Engineer: The target is lachrymatory-factor synthase, with this sequence: MGHLVSLEWSGTSPPQQQLHLPTAQEVWPLVEDFCNLHKWLPTIDTCYQVDGTLGQPGMVRYVATTTTTSSNGNEETMIKWAKEKLLMIDPIKRCLSYEVTDNNIGMKSYVGKSTVTPINDDGKNGCKIEWSFVCDPIEGLRFEDFLSYIETALQSMAKKMEDALLSTG

The starting design is a 73-residue minibinder: GDSLSNLRWLYRLLKRMLEDALEDLARDGGRDRRDRRDRRDRRERRLRALMRVFRRLEARMEEAMEEAMEERR

Co-folded model of the target and the binder:
């Protein structure tokens, strides 16, 4: 008798980064700019278009992070990269989804979604950004470790976007 | 092994985020306090959250290394 174990990671980052200022109208263009992710995430060194038509489903971005460590007096460079294909983009609902089509991180069926929604709570006028994802487990990681990374990355992105929008005033 | 490589990678990503958060907080310290107080408080909360996650991942990495050594015996 065999066991069929099908494991799938899924989750939505908490909407912890509610942007009281600026508005969803101001934030969405930054999120929508698919090939400039590196501006908003300190963990992304490189991001550029490698296929498809800019702004349209089917567009593919390359994202990469390079780290260097010392080992016995030698510097070792590690580059982890992914190619991500835009699956859907809806500027009215302010959401987009994408999938990883190739990578050297070990991701096997990663689909991500990013959504920006307005907030009118307690007289506050801002927005929230949410990331959700579905993927197979990544070897060596626990779900909570990966989810924690996604949560902190979103917090970092939201903060950098807020700073950029306020400084252009 | 291979599983440790991915955990190490995630640790390095979190470390980079933490370093960025510390630099960001330092840059903000010399500006008009009134208009930035809520943003500074959010940055400090973000930093504390990052530290918590980073230490948890550190412990996980130490545990994984001990498990790998025990499996070789």
């Amino acid at each position: 008798m065999g066991h069929l174990v099908s494991l799938e990671w899924s989750g939505t980052s908490p909407p912890q980064q509610q942007l009281h200022l600026p508005t969803a109208q101001e934030v969405w263009p930054l999120v929508e700019d698919f090939c400039n992710l590196h501006k908003w995430l300190p963990t992304i060194d490189t991001c550029y278009q490698v296929d498809g038509t800019l702004g349209q489903p089917g567009m593919v971005r390359y994202v990469a992070t390079t780290t260097t460590t010392s080992s016995n007096g030698n510097e070792e460079t590690m580059i982890k990269w992914a190619k991500e294909k835009l699956l859907m983009i809806d500027p009215i609902k302010r959401c987009l989804s994408y999938e990883v089509t190739d990578n050297n991180i070990g991701m096997k069926s990663y689909v991500g979604k990013s959504t920006v929604t307005p907030i009118n709570d307690d007289g506050k006028n801002g927005c929230k950004i949410e990331w959700s994802f579905v993927c197979d487990p990544i070897e060596g990681l626990r779900f909570e470790d990966f989810l924690s990374y996604i949560e902190t990355a979103l917090q970092s992105m939201a903060k950098k976007m807020e700073d950029a929008l306020l400084s252009t005033g | 092994g291979d599983s440790l490589s991915n955990l190490r990678w995630l640790y390095r990503l979190l470390k980079r985020m933490l370093e960025d958060a510390l630099e960001d907080l330092a840059r903000d310290g010399g500006r008009d306090r009134r208009d930035r107080r809520d943003r500074r408080d959010r940055r400090e909360r973000r930093l504390r959250a990052l530290m918590r996650v980073f230490r948890r991942l550190e412990a996980r990495m130490e545990e994984a290394m001990e498990e790998a050594m025990e499996e070789r015996r």

Where do they meet?

Analyst: Every structure and outcome here is a computational prediction, with no experimental measurement behind it. The binder's first helix runs from a target loop holding Glu139 and Leu141, past the strand residues Thr65, Thr67 and Lys80, to Pro42 and Thr43. It also borders the target helix carrying Asp145, Tyr149, Thr152 and Lys159. The binder's second helix follows that same target helix and reaches the neighboring loop at Arg142.

Engineer: True or false: W9N, in the first helix, would cost the binder some of its binding.

Analyst: True, a great deal of predicted binding is lost. The binder's Trp9 lies against the target's Thr65, Thr67, Met78 and Lys80, whereas the asparagine variant cannot be placed reliably. A small amide probably cannot cover the strand surface as the broad indole ring does. The starting design remains the incumbent, the best so far.

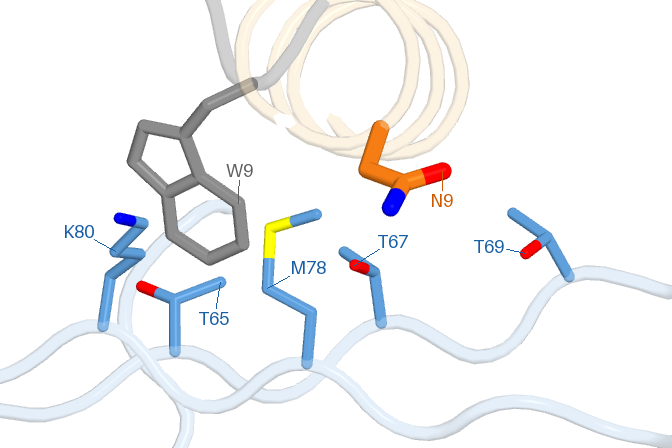
W9N is laid onto the earlier pose, with the old side chain gray, the new one orange, and target Thr65, Thr67, Thr69, Met78 and Lys80 blue. Throughout, dashed lines are the polar contacts of just the one model drawn; the discussion ignores those that don't recur across predictions.

Engineer: Tell me whether the L14R variant gains or loses affinity for the target.

Analyst: It loses predicted affinity and is dropped. Leu14, in the binder's first helix, rests on the target's Tyr149. Arginine keeps that contact and adds hydrogen bonds to target Ser148 and Thr152, while binder Trp9 trades target Thr65 for Ile105. The new bonds may not repay the cost of partly shielding a charge from water.

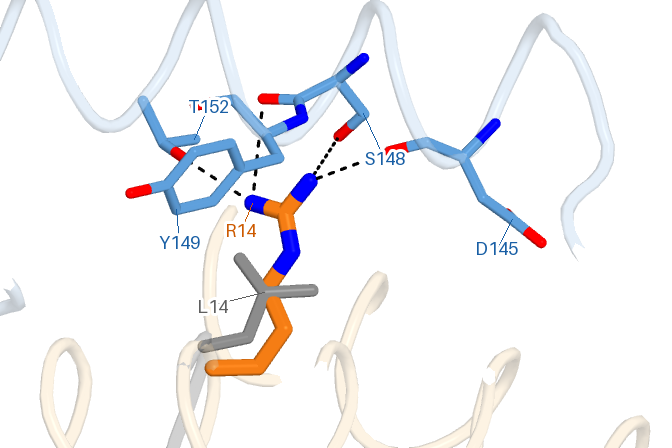
L14R is shown beside target Asp145, Ser148, Tyr149 and Thr152.

Engineer: Does D24N disrupt the binder's association with the target?

Analyst: Yes, modelled association is weakened, so Asp24 stays. This first-helix residue forms a salt bridge with the target's Lys159, although it also sits near the target's negative Asp163. Asparagine only grazes Lys159, and despite some added packing elsewhere, the bridge from binder Arg56 to target Asp145 also goes. The charge pairing seems worth more than relief from the repulsion.

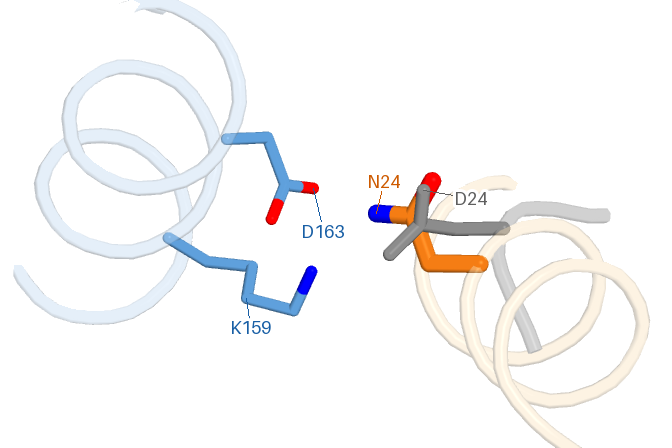
D24N is shown with target Lys159 and Asp163.

Engineer: Does the W9Q variant bind less or more avidly than the incumbent?

Analyst: Far less avidly, by prediction. Glutamine is longer than asparagine, but it too leaves the binder without a dependable bound arrangement. Both results suggest that Trp9's large ring on the target's strands is an anchor, and it is kept.

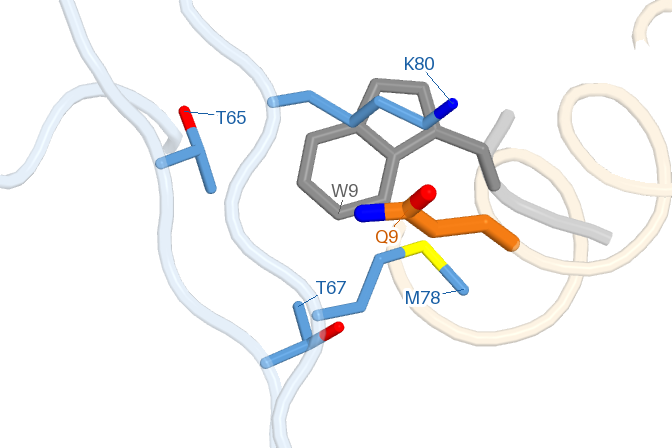
W9Q is laid onto the earlier pose, beside target Thr65, Thr67, Met78 and Lys80.

Engineer: True or false: L50M, in the second helix, would cost some binding.

Analyst: False; computed binding is about the same. The binder's Leu50 touches target Thr152, and methionine reaches Ser156 as well. Among other shifts, however, binder Arg46 loses its hold on Ser156, so gains and losses may cancel. The incumbent keeps leucine.

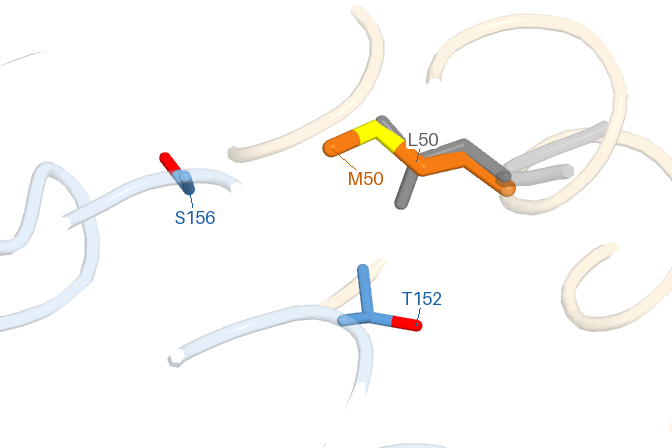
L50M is shown next to target Thr152 and Ser156.

Engineer: Tell me whether the E63Q variant gains or loses affinity.

Analyst: Neither; predicted affinity is essentially unchanged. Glu63, late in the binder's second helix, forms a salt bridge with target Arg142, while glutamine makes no lasting contact. That bridge apparently adds little, as is common at the watery edge of an interface. The mutation is not adopted.

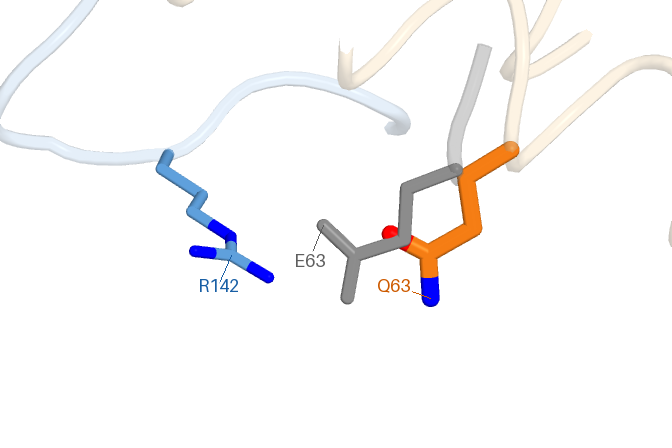
E63Q is shown with target Arg142.

Engineer: Does R46Y disrupt association with the target?

Analyst: No, association is predicted to improve. Arg46, in the binder's second helix, touches and hydrogen-bonds to target Ser156. Tyrosine lies across Thr152, Gln155 and Ser156 and hydrogen-bonds to the backbone of Thr152. A flat ring with a polar tip plausibly fits this uncharged patch of target helix better than a flexible cation. This variant becomes the incumbent.

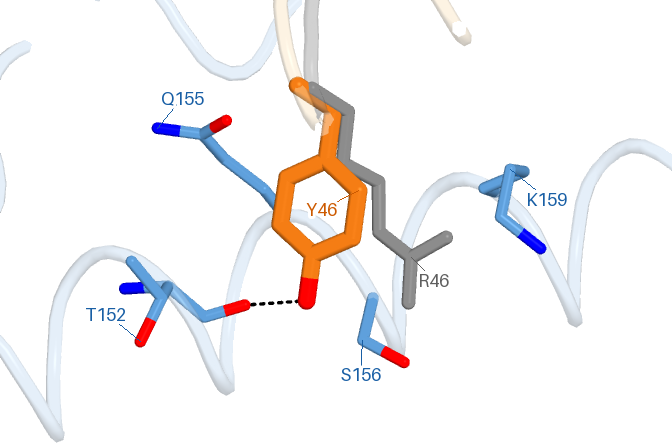
R46Y is shown against target Thr152, Gln155, Ser156 and Lys159.

Engineer: With Tyr46 in the binder, does an L14R variant bind less or more avidly than the incumbent?

Analyst: Much less avidly, in the prediction. Here the binder's Leu14 only brushes target Tyr149 and Thr152. Arginine contacts Thr152 and hydrogen-bonds to it and to the Ser148 backbone. The added contacts do not explain the loss, though the cost of confining a charge could. Leucine stays.

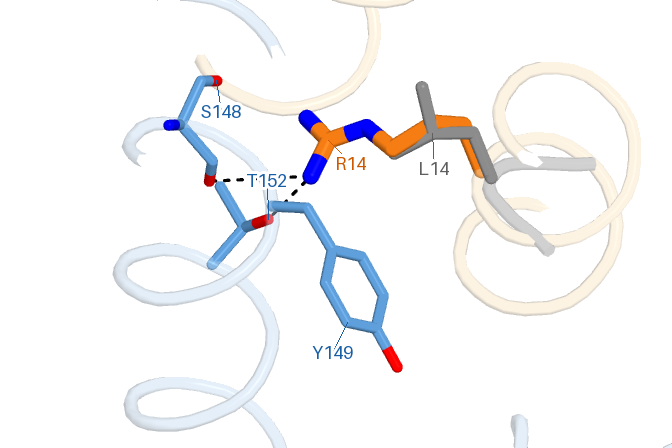
L14R is shown near target Ser148, Tyr149 and Thr152.

Engineer: True or false: N6A would cost the binder some binding.

Analyst: True, predicted binding is lost, and Asn6 is kept. Early in the binder's first helix, it hydrogen-bonds to the backbone of target Glu139 and leans on Leu141. Alanine retains the Leu141 contact but cannot make the bond, and binder Ser3 parts from Glu139. The amide probably pins this end of the helix to the target loop.

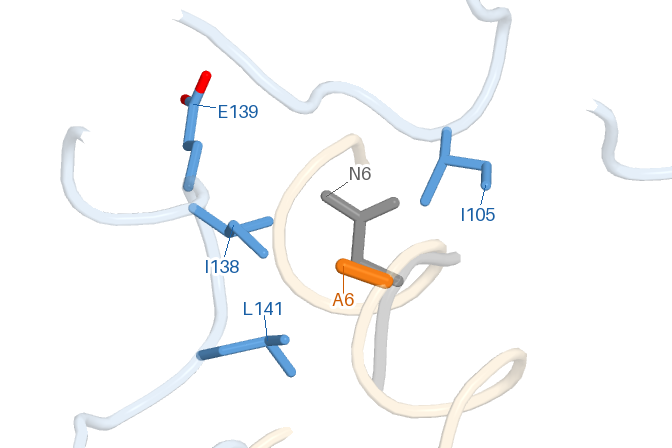
N6A is shown among target Ile105, Ile138, Glu139 and Leu141.

Engineer: Tell me whether the L7F variant, one position along, gains or loses affinity.

Analyst: It loses computed affinity, so the incumbent stands. Leucine and phenylalanine both sit against target Leu141, and the contacts do not account for the difference. The larger, stiffer ring may simply fit less well.

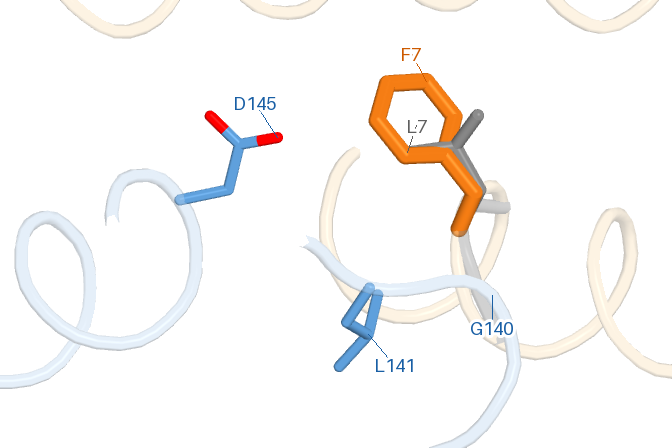
L7F is shown beside target Gly140, Leu141 and Asp145.

Engineer: Does L57R, in the second helix, disrupt association?

Analyst: Yes, modelled association is severely disrupted. The binder's Leu57 rests against target Asp145. Arginine forms salt bridges with Glu144 and Asp145 but approaches the target's positive Arg142, and the binder shifts. Binder Arg42 and Arg43 lose their bridges to target Glu162 and Asp163, and binder Tyr46 loses its hydrogen bond. The local pairing appears to come at the expense of the rest of the helix, so Leu57 stays.

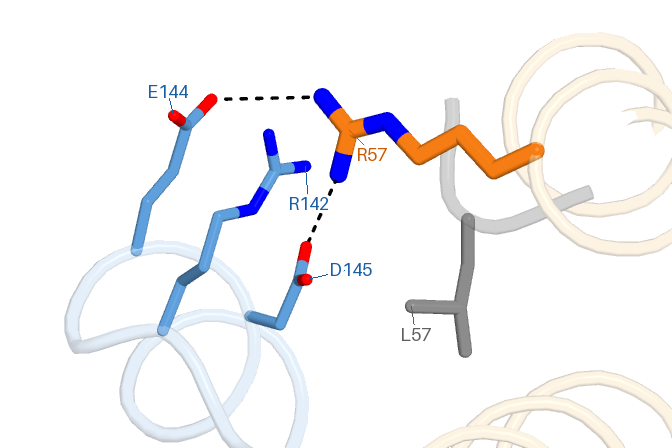
L57R is shown with target Arg142, Glu144 and Asp145.

Engineer: Does the R60K variant bind less or more avidly than the incumbent?

Analyst: It is expected to bind far less avidly, and is discarded. Arg60, in the binder's second helix, lies against target Arg142 despite their like charges. Lysine keeps the nearby charge and loses the packing. Arginine's flat guanidinium group can stack in ways that lysine's amine cannot, which may explain part of so large a drop.

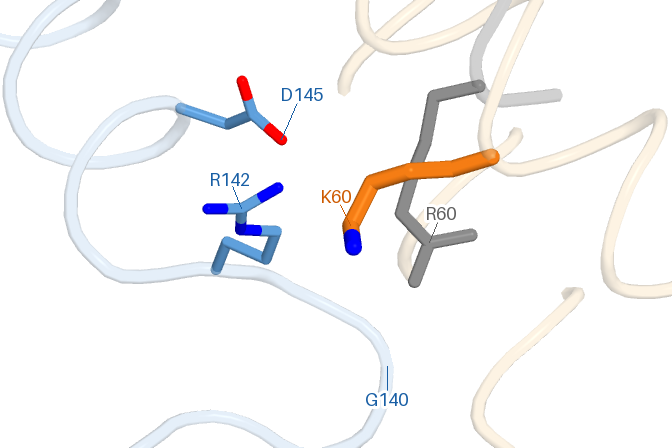
R60K is shown near target Gly140, Arg142 and Asp145.

Engineer: True or false: R12K, in the first helix, would cost some binding.

Analyst: False; predicted binding is retained at about the same level. Both side chains touch target Thr67, and lysine adds a hydrogen bond to the backbone of Thr68. Either long, positive residue seems to serve here, and the incumbent keeps Arg12.

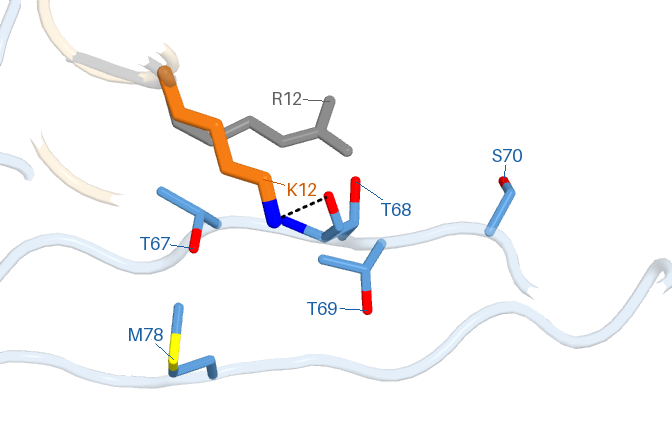
R12K is shown alongside target Thr67, Thr68, Thr69, Ser70 and Met78.

Engineer: Tell me whether the M17L variant gains or loses affinity.

Analyst: It gains predicted affinity. Met17, in the binder's first helix, nestles among target Thr43, Tyr149, Thr152 and Ala153. Leucine keeps these partners and adds Pro42. Elsewhere, binder Ser5 gains a hydrogen bond to target Lys80, while binder Tyr46 leaves target Ser156. Branched, less flexible leucine may fill this hollow more snugly and give up less motion on binding. M17L joins R46Y in the incumbent.

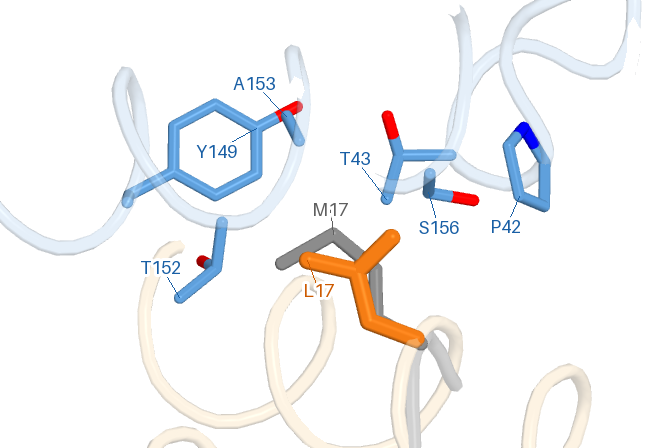
M17L is shown among target Pro42, Thr43, Tyr149, Thr152, Ala153 and Ser156.

Engineer: Does A21M, a helical turn further on, disrupt association?

Analyst: Yes, computed association is weakened, and alanine stays. The binder's Ala21 has no persistent target contact, whereas methionine reaches target Lys159. New salt bridges form nearby, but binder Arg60 loses the bridge to target Glu144 and the packing against Glu144 and Asp145 that it has in this incumbent. Extra bulk at one end of the interface may loosen the other.

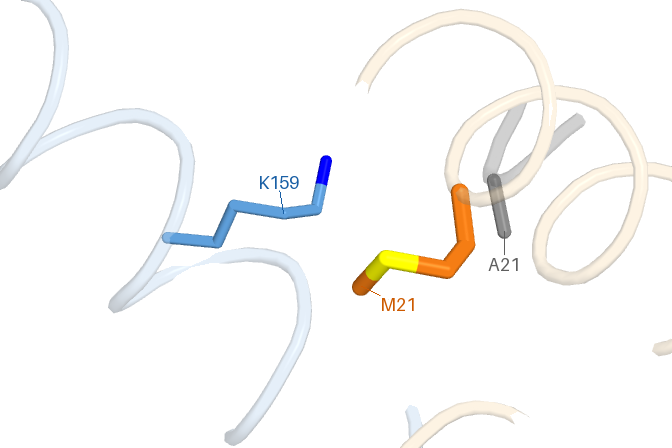
A21M is shown with target Lys159.

Engineer: With both Leu17 and Tyr46 in the binder, does an L14R variant bind less or more avidly?

Analyst: Far less avidly, as modelled. Arginine preserves leucine's contact with target Tyr149, forms a salt bridge with Asp145 and hydrogen-bonds to Ser148. Yet the binder's Tyr46, Leu57 and Arg60 lose packing against target Thr152, Asp145 and Glu144, respectively. Across all the backgrounds tried, the likeliest reading is that a long, charged side chain fits poorly here, whatever partners it finds. Leu14 is kept.

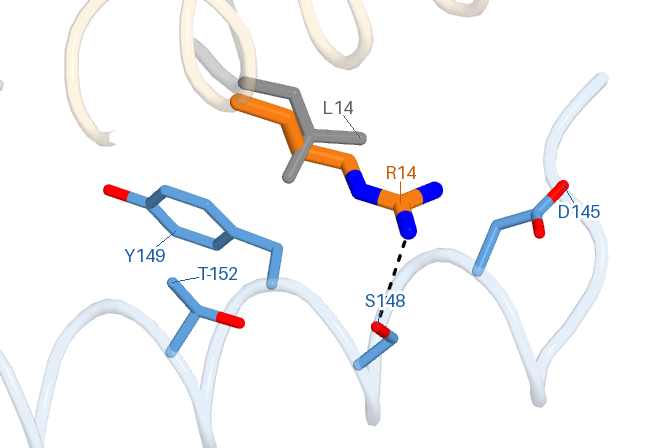
L14R is shown amid target Asp145, Ser148, Tyr149 and Thr152.

Engineer: Which design comes out best overall?

Analyst: The one carrying M17L and R46Y. It is predicted to bind far better than the starting design, and its interface is modelled with confidence. Its sequence is: GDSLSNLRWLYRLLKRLLEDALEDLARDGGRDRRDRRDRRDRRERYLRALMRVFRRLEARMEEAMEEAMEERR

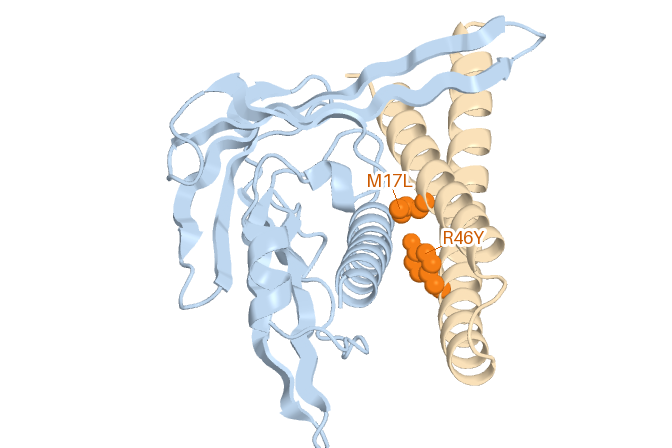
The final complex is shown with the target pale blue, the binder pale orange, and the M17L and R46Y side chains as orange spheres.

Engineer: What does this target want from a binder?

Analyst: The predictions favor a largely nonpolar face on the first helix: a broad aromatic Trp9 over the target's strands, Leu7 against target Leu141, Leu14 beside target Tyr149, and Leu17 between the target's Pro42 loop and its helix. On the second helix, they favor Tyr46, with its ring and hydroxyl at target Thr152, and an uncharged Leu57.

Around that core, they favor particular polar groups: Asn6 bonded to the target's Glu139 backbone, a negative Asp24 opposite target Lys159, and Arg60 against target Arg142, Glu144 and Asp145. Binder positions 12, 50 and 63 tolerate the conservative mutations tried.

They argue against amides at binder position 9, arginine at 14 or 57, lysine at 60, extra bulk at 7 or 21, and removing the amide at 6 or the charge at 24. A new hydrogen bond or salt bridge does not ensure better predicted binding, so each should be weighed against the charge it may bury and the contacts it displaces.